# Designing an antibody against a molybdopterin synthase subunit

The target is the molybdopterin synthase sulfur carrier subunit from Pseudomonadota: MSKPITLLYFAWLRERIGLAHEEIVLPDDVDTVEALIGYLRARGPRYAEALRPHETIRCAINQDFVEAGSRIHANDEVAFFPPVTGG

The starting antibody Fv is: VH: QVQLVQSGAEVKKPGASVKVSCKASGYTDLFYNIHWVRQAPGQGLEWMGWIRMSRDYTNFAQIFQGRVTLTRDTSISTAYMDLNRLKSDDTAVYYCARSEYYVPGVSYGGMDVWGAGTTVTVSS VL: DIQMTQSPSSLSASVGDRVTITCQASQDINNALNWYQQQPGKAPKLLIYDATSLETGVPSRFSGSGSGTDFTFTISSLQPEDIGTYYCQQAYLTFTFGGGTKLEIK

The predicted pose of the binder on its target:
Amino acid sequence: MSKPITLLYFAWLRERIGLAHEEIVLPDDVDTVEALIGYLRARGPRYAEALRPHETIRCAINQDFVEAGSRIHANDEVAFFPPVTGG
Amino acid sequence: QVQLVQSGAEVKKPGASVKVSCKASGYTDLFYNIHWVRQAPGQGLEWMGWIRMSRDYTNFAQIFQGRVTLTRDTSISTAYMDLNRLKSDDTAVYYCARSEYYVPGVSYGGMDVWGAGTTVTVSS
Amino acid sequence: DIQMTQSPSSLSASVGDRVTITCQASQDINNALNWYQQQPGKAPKLLIYDATSLETGVPSRFSGSGSGTDFTFTISSLQPEDIGTYYCQQAYLTFTFGGGTKLEIK
Repeated sequence: MSKPITLLYFAWLRERIGLAHEEIVLPDDVDTVEALIGYLRARGPRYAEALRPHETIRCAINQDFVEAGSRIHANDEVAFFPPVTGG
Repeated sequence: QVQLVQSGAEVKKPGASVKVSCKASGYTDLFYNIHWVRQAPGQGLEWMGWIRMSRDYTNFAQIFQGRVTLTRDTSISTAYMDLNRLKSDDTAVYYCARSEYYVPGVSYGGMDVWGAGTTVTVSS
Repeated sequence: DIQMTQSPSSLSASVGDRVTITCQASQDINNALNWYQQQPGKAPKLLIYDATSLETGVPSRFSGSGSGTDFTFTISSLQPEDIGTYYCQQAYLTFTFGGGTKLEIK
């Protein structure tokens, strides 16, 4: 089954990846935010560098912050943000 | 050149409804929110709500819940604000404004593009 | 709702003066505060976003500072075209504008 989603990248993620947004079709087995991050890291060096595991990347689905285990559905807008600078 | 072009002035009687349009031009995508902000004569700015242009998501100020409806026509990049059960104190200039994104607890920019405003006068 | 207390409500200053306007939020809003200018008869214009970031095309005499609950907007050297009303606006939980500060040139 087709699972098209929109990806939005903000702040330095946008600069490192080189895109503000993109539309992709996810494989059936990529169904959580954690799985999506792994999938994106595998796409190439810019994604792997931007989405490094030691940096706590924040994720929102349809303008609401979510956790790594949250499920992704067709037509979702999935946004990625850098870690909040907490000092 | 990105712009927001609003519909013309309206004069209404109490109890009527008004629909104001906001057409976005110069944009290449729909990944932004359109806000509605009003200003009564001699008063400050009052946020009413927003609609996401890429998806039919809306958010409203609590005092406007049930009175305001926000809609969009993506084929012409236009947002609409309907305000019903008009009262004389709804007389104001109604602005639309664009922001890139919103999620509770995080700021990512402000309302960076504004329409020129639509004057709505409610008089008996 | 998060309330924004903006001070002063009006002020009068001379060309070249340093102007300071403050906003206080009723709760911690981190850096989720924006500043707008509205000149007479015109729509608001974004000047400062995320408390300290200068919007593109805005002169460097405008600046913002603060985080948490206390925020300051500064014009380092007032110019004649800076006349208008200035608004702060929180974007932490929905949106709330401050009451505005009317700036006049004397």

All structures and binding changes here come from computer prediction, with nothing measured in the lab.

## CDR-H3 and its neighbor CDR-H2

Round 1 tries P104I in CDR-H3, numbering sequentially along each chain. Heavy-chain Pro104 only grazes the target's Gln63 and Phe65. Once P104I is in the sequence, predicted affinity is far lower than for the starting design, our baseline. No reliable bound structure emerges. Proline restricts the backbone, so its job may be to hold the loop's shape.

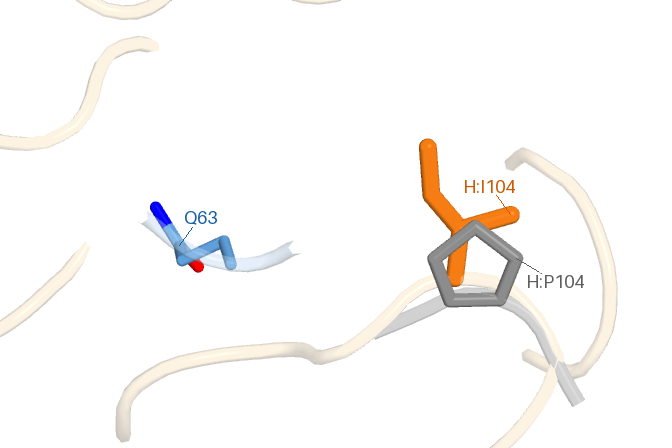
Heavy-chain P104I overlaid on the earlier pose near Gln63, with the old side chain gray, the new one orange and the target blue. In every panel, a dashed line is a polar contact in that particular model; only those that persist from model to model count as bonds in the text.

Round 2 makes the replacement S54F in CDR-H2, where heavy-chain Ser54 hydrogen-bonds to the target's Glu77. With this modification, computed affinity falls sharply, and the antibody finds no convincing placement. Phenylalanine has no hydroxyl to offer the carboxylate and is probably too bulky here.

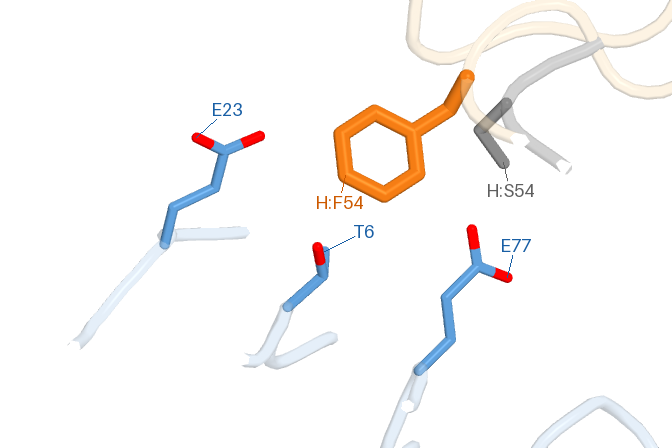
Heavy-chain S54F with the target's Thr6, Glu23 and Glu77.

Round 3 combines E100L, Y102F and V103L. Heavy-chain Glu100 lies against the target's Phe10 and forms a salt bridge with Arg14, Tyr102 hydrogen-bonds through its backbone to the target's Gln63, and Val103 contacts the target's Gln63, Asp64 and Phe65. The prediction: a much worse binder, with no dependable pose. Losing the salt bridge is a plausible cause, but the replacements cannot be judged separately.

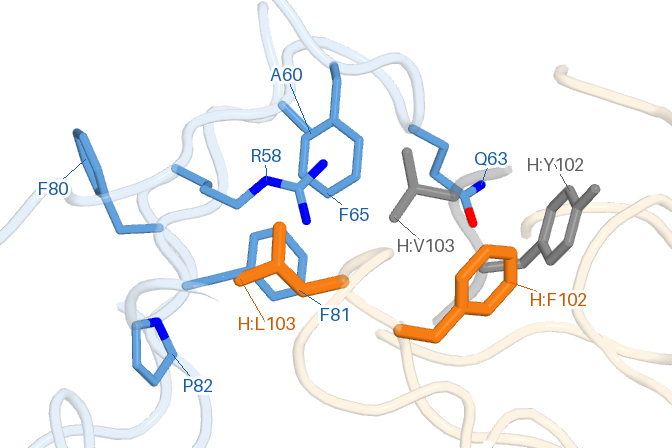
Heavy-chain V103L and Y102F overlaid on the earlier pose near the target's Gln63, Phe65 and Phe81.

Round 4 tries Y108V, where heavy-chain Tyr108 rests against the target's Phe10 and Phe81. Adding Y108V should make binding about the same, and the baseline stays. Valine reaches both rings, suggesting that this contact needs neither an aromatic side chain nor a hydroxyl.

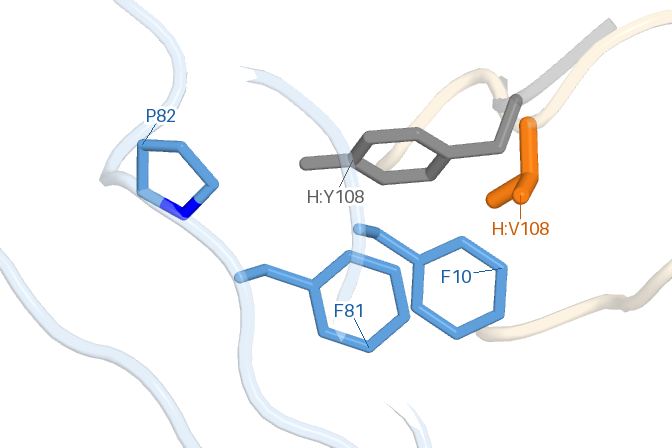
Heavy-chain Y108V with the target's Phe10, Phe81 and Pro82.

Round 5 replaces the same tyrosine, between the same rings, with Y108L. With leucine in the sequence, predicted affinity is higher, making this the new baseline. Leu108 keeps the Phe81 contact. Heavy-chain Val103 now reaches the target's Ala60 and Val106 reaches its Phe81 and Val84, while heavy-chain Tyr101 leaves Phe81. Leucine may let the loop settle against this hydrophobic surface in a way that tyrosine and the shorter valine do not.

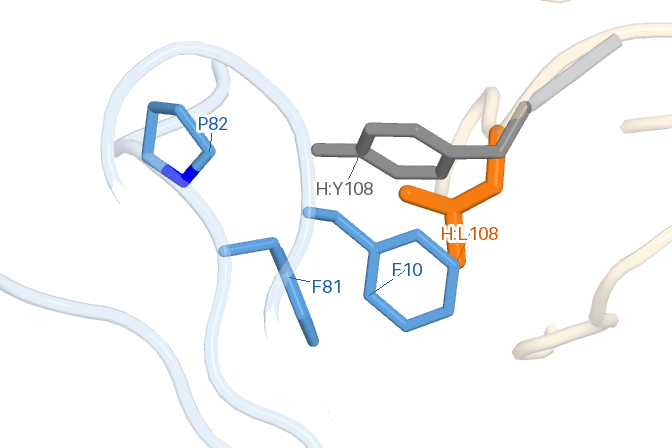
Heavy-chain Y108L with the target's Phe10, Phe81 and Pro82.

## The polar contacts of CDR-H1 and CDR-H2

Round 6 tests R52Y, where heavy-chain Arg52 forms a salt bridge with the target's Glu77. Modelled affinity holds roughly steady, so the replacement is not kept. Tyr52 touches Gln63 and hydrogen-bonds to Glu77, which also gains a salt bridge from heavy-chain Arg55 and a hydrogen bond from Tyr101. These gains may offset the lost contacts of heavy-chain Asn33, Trp50 and Ser54.

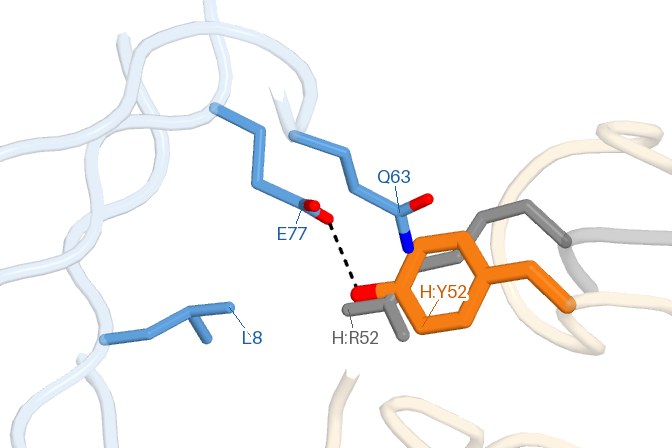
Heavy-chain R52Y with the target's Leu8, Gln63 and Glu77.

Round 7 brings N33K to CDR-H1, where heavy-chain Asn33 hydrogen-bonds to the target's Gln63. N33K: a far worse binder by prediction. The complex cannot be modelled with confidence. A long, charged lysine probably fits poorly where a short amide meets the glutamine.

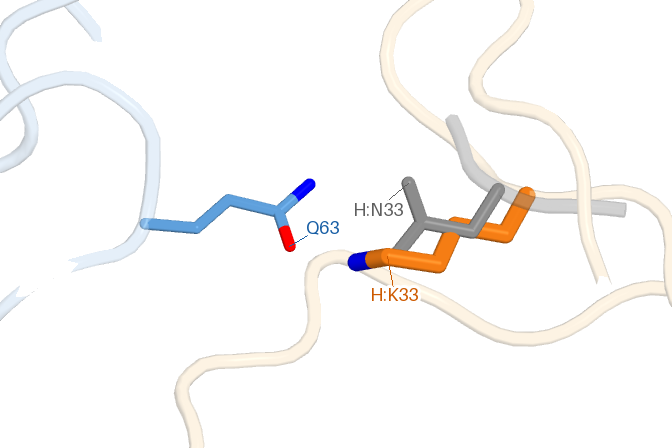
Heavy-chain N33K beside the target's Gln63.

Round 8 tries D29Y. Heavy-chain Asp29 touches and hydrogen-bonds to the target's His21. Adding D29Y should make binding weaker, and the baseline stands. The tyrosine finds no consistent partner, so the likely cost is a polar contact given up for nothing.

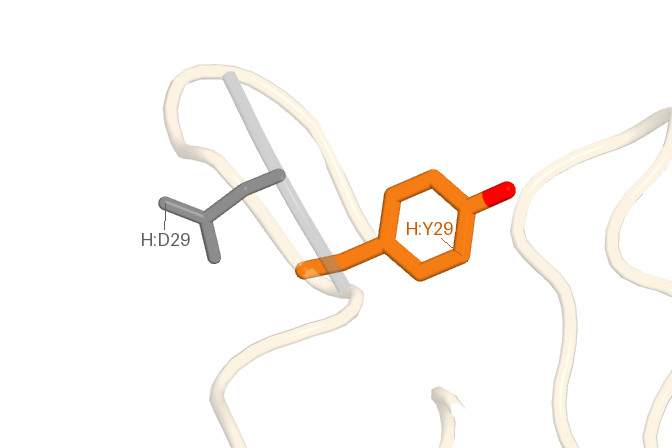
Heavy-chain D29Y, with the old binder overlaid on the new pose and no target residue close enough to draw.

Round 9 combines R55N, Y57R and Y101F. Heavy-chain Arg55 touches the target's Glu77 and hydrogen-bonds to its Asn75 backbone, while Tyr57 hydrogen-bonds to the target's Asn62. In CDR-H3, Tyr101 lies across the target's Leu8, Phe10, Gln63 and Ala79, with a hydrogen bond to the Gln63 backbone. Once these are in the sequence, predicted affinity is higher, and all three enter the baseline.

Asn55 makes only glancing contact. Arg57 hydrogen-bonds to the Asn62 backbone and adds a salt bridge to the target's Asp64, while Phe101 keeps the tyrosine's packing without its hydrogen bond. The new charge pair is an appealing explanation, though no replacement is tested alone.

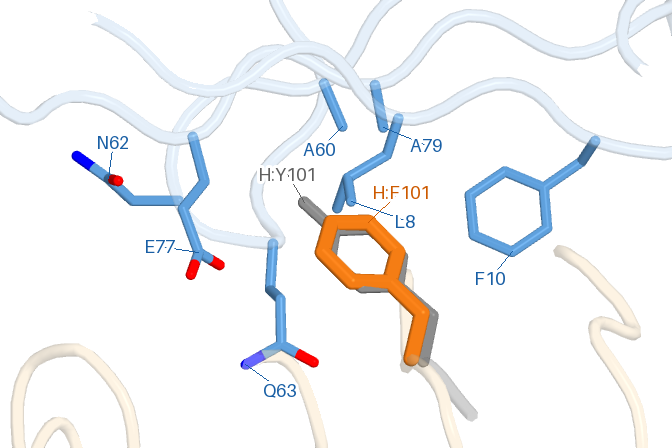
Heavy-chain Y101F among the target's Leu8, Phe10, Gln63 and Ala79.

Round 10 returns to heavy-chain Ser54 and its hydrogen bond to the target's Glu77, this time with S54D. Computed affinity falls steeply, and no trustworthy pose is found. Aspartate is small, but it puts a negative charge beside another, which likely causes repulsion.

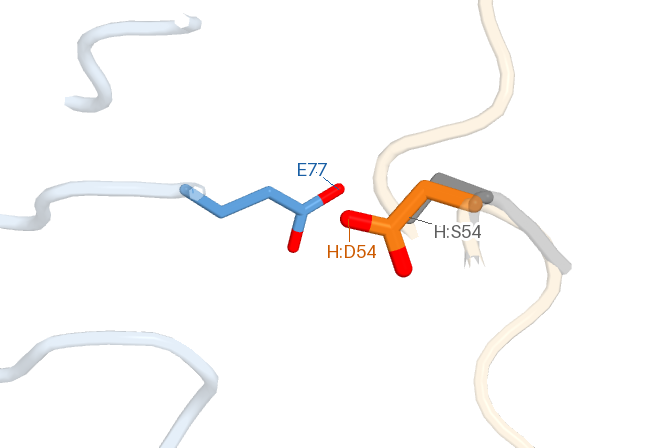
Heavy-chain S54D overlaid on the earlier pose beside the target's Glu77.

## The hydrophobic face of the target's strands

Round 11 tries F101Y, V103F and L108F. Heavy-chain Phe101 covers the target's Leu8, Phe10, Gln63 and Ala79, Val103 meets the target's Ala60, Phe65 and Phe81, and Leu108 now touches the target's Phe10. The predicted result: a much worse binder. Phe103 spreads onto Phe10, Gln63 and Ala79, while Tyr101 retains only Leu8 and Phe10, and Phe108 has no stable contact. Heavy-chain Asn33 also loses its hydrogen bond to Gln63. The larger side chains may be competing for one surface.

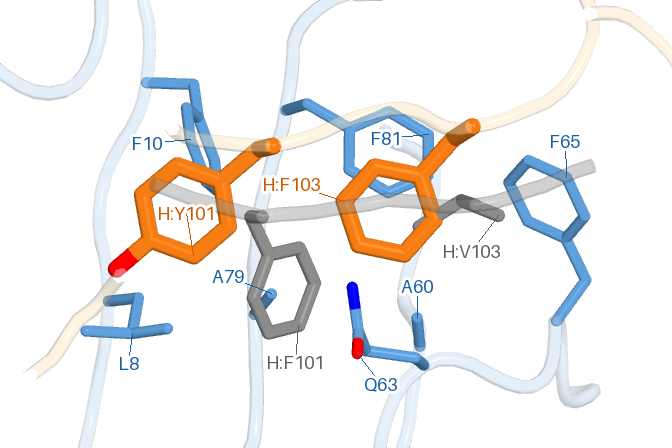
Heavy-chain V103F and F101Y with the target's Leu8, Phe10, Phe65 and Phe81.

Round 12 makes the replacement F31A, where heavy-chain Phe31 leans on the target's Thr6, Leu8 and His21. Adding F31A should make binding tighter, and it joins the baseline. Alanine only brushes those residues and Glu77, so the contacts do not explain the gain. Perhaps the ring hinders the neighboring loops from seating well.

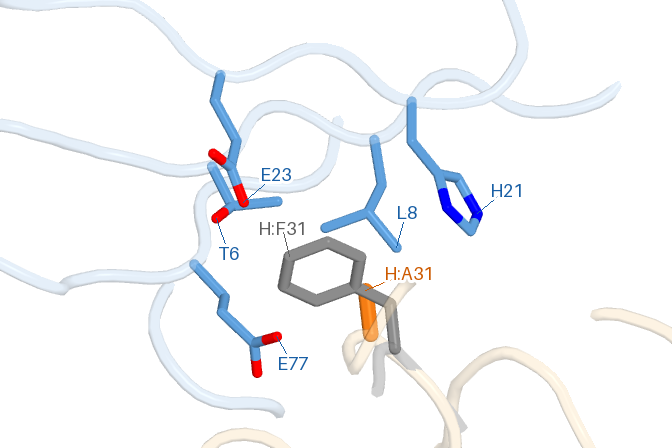
Heavy-chain F31A with the target's Thr6, Leu8, His21, Glu23 and Glu77.

Round 13 combines A31V, W50Y and F101I. Heavy-chain Ala31 skims the surface, Trp50 presses against the target's Gln63, and Phe101 spans the target's Leu8, Phe10, Gln63 and Ala79. With these in the sequence, predicted affinity is far lower. Val31 picks up Leu8, but Tyr50 scarcely reaches Gln63, and Ile101 loses Leu8 and Ala79. Reduced coverage at positions 50 and 101 may be responsible, though the effects are entangled.

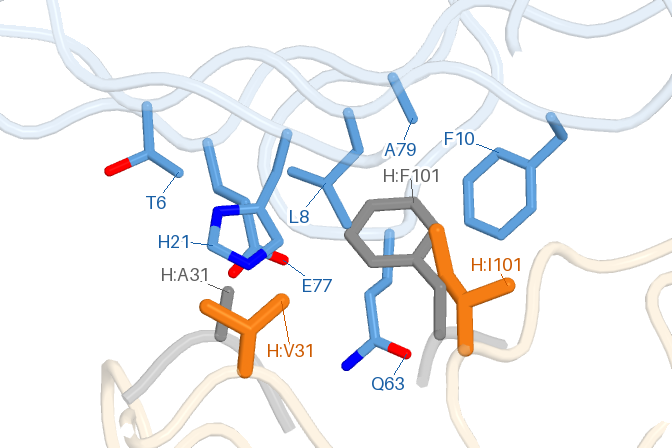
Heavy-chain F101I and A31V near the target's Leu8, Phe10, His21 and Ala79.

## Around the target's Glu77

Round 14 tries R52Y on the current baseline, where heavy-chain Arg52 touches the target's Gln63 and forms the salt bridge to Glu77. This time modelled affinity falls a long way, with no credible pose. Heavy-chain Arg55 and Tyr101, which engaged Glu77 in round 6, have since been replaced, so that backup may be what is missing. A replacement tolerated in one background need not be tolerated in another.

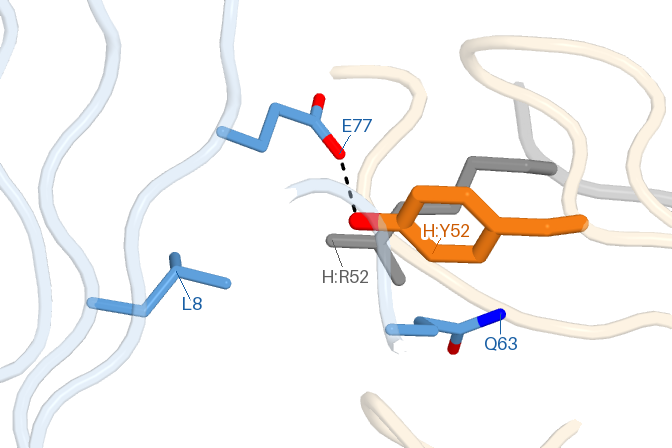
Heavy-chain R52Y with the target's Leu8, Gln63 and Glu77.

Round 15 joins R52Y with F101M and V106Y. Heavy-chain Arg52 and Phe101 begin with the contacts just described, and Val106 sits against the target's Phe65 and Phe81. Together: a far worse predicted binder. Tyr52 hydrogen-bonds to Glu77, Met101 trades Leu8 and Ala79 for Phe81, and Tyr106 adds the target's Val84 and a hydrogen bond to its Pro82 backbone. However, heavy-chain Asn33 and Trp50 lose Gln63, and light-chain Asn30 loses Val84. Since R52Y alone is already costly, this says little about its companions.

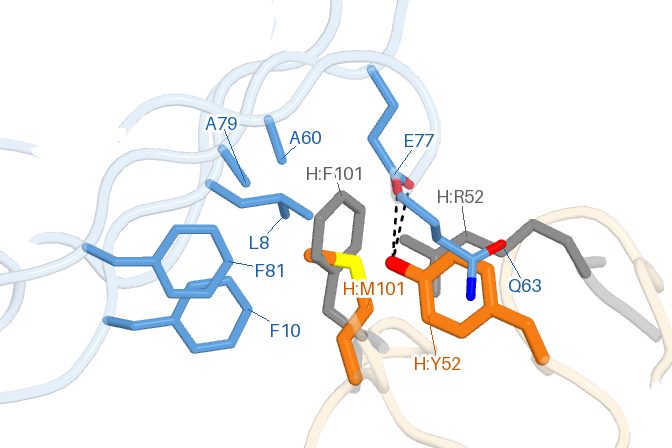
Heavy-chain F101M and R52Y near the target's Phe10, Gln63, Glu77 and Phe81.

Round 16 tests S54T at the heavy-chain serine that hydrogen-bonds to the target's Glu77. Adding S54T should make binding weaker, so serine stays. Threonine preserves the hydrogen bond and adds packing against Glu77, but light-chain Asn30 loses the target's Val84. Even an extra methyl group may shift how the antibody sits.

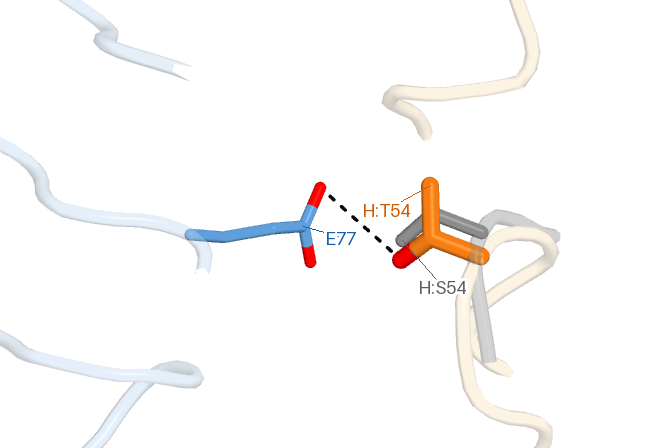
Heavy-chain S54T beside the target's Glu77.

## The whole interface

The best design is the round 12 baseline, carrying heavy-chain F31A, R55N, Y57R, Y101F and Y108L. It is predicted to bind far better than the start, with moderate confidence in the modelled interface.

Its sequence is: VH: QVQLVQSGAEVKKPGASVKVSCKASGYTDLAYNIHWVRQAPGQGLEWMGWIRMSNDRTNFAQIFQGRVTLTRDTSISTAYMDLNRLKSDDTAVYYCARSEFYVPGVSLGGMDVWGAGTTVTVSS VL: DIQMTQSPSSLSASVGDRVTITCQASQDINNALNWYQQQPGKAPKLLIYDATSLETGVPSRFSGSGSGTDFTFTISSLQPEDIGTYYCQQAYLTFTFGGGTKLEIK

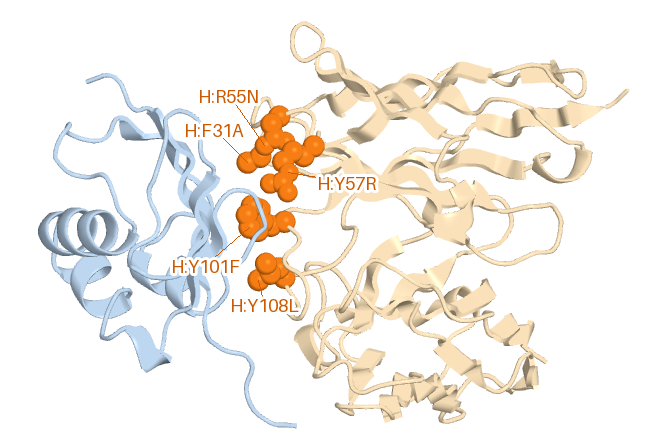
The final complex, with the target pale blue, the binder pale orange and side chains that differ from the start as orange spheres.

The predictions favor a hydrophobic CDR-H3 over the target's Leu8, Phe10, Phe65, Ala79 and Phe81. In the best design, heavy-chain Phe101 provides a ring, with the smaller Val103, Val106 and Leu108 alongside and Pro104 probably shaping the loop.

Around that patch, they favor matched polar partners. Heavy-chain Arg52 and the small, neutral Ser54 meet the target's Glu77, and heavy-chain Asn33, Trp50 and the Tyr102 backbone meet its Gln63. Heavy-chain Asp29 pairs with the target's His21. Heavy-chain Arg57 and Glu100 form salt bridges to the target's Asp64 and Arg14, although neither is tested alone.

At heavy-chain position 31, the predictions prefer alanine to phenylalanine. They disfavor bulk or negative charge at 54, lysine at 33, tyrosine at 29, loss of Pro104, and crowding CDR-H3 with larger rings. They also argue for keeping a positive charge within reach of the target's Glu77.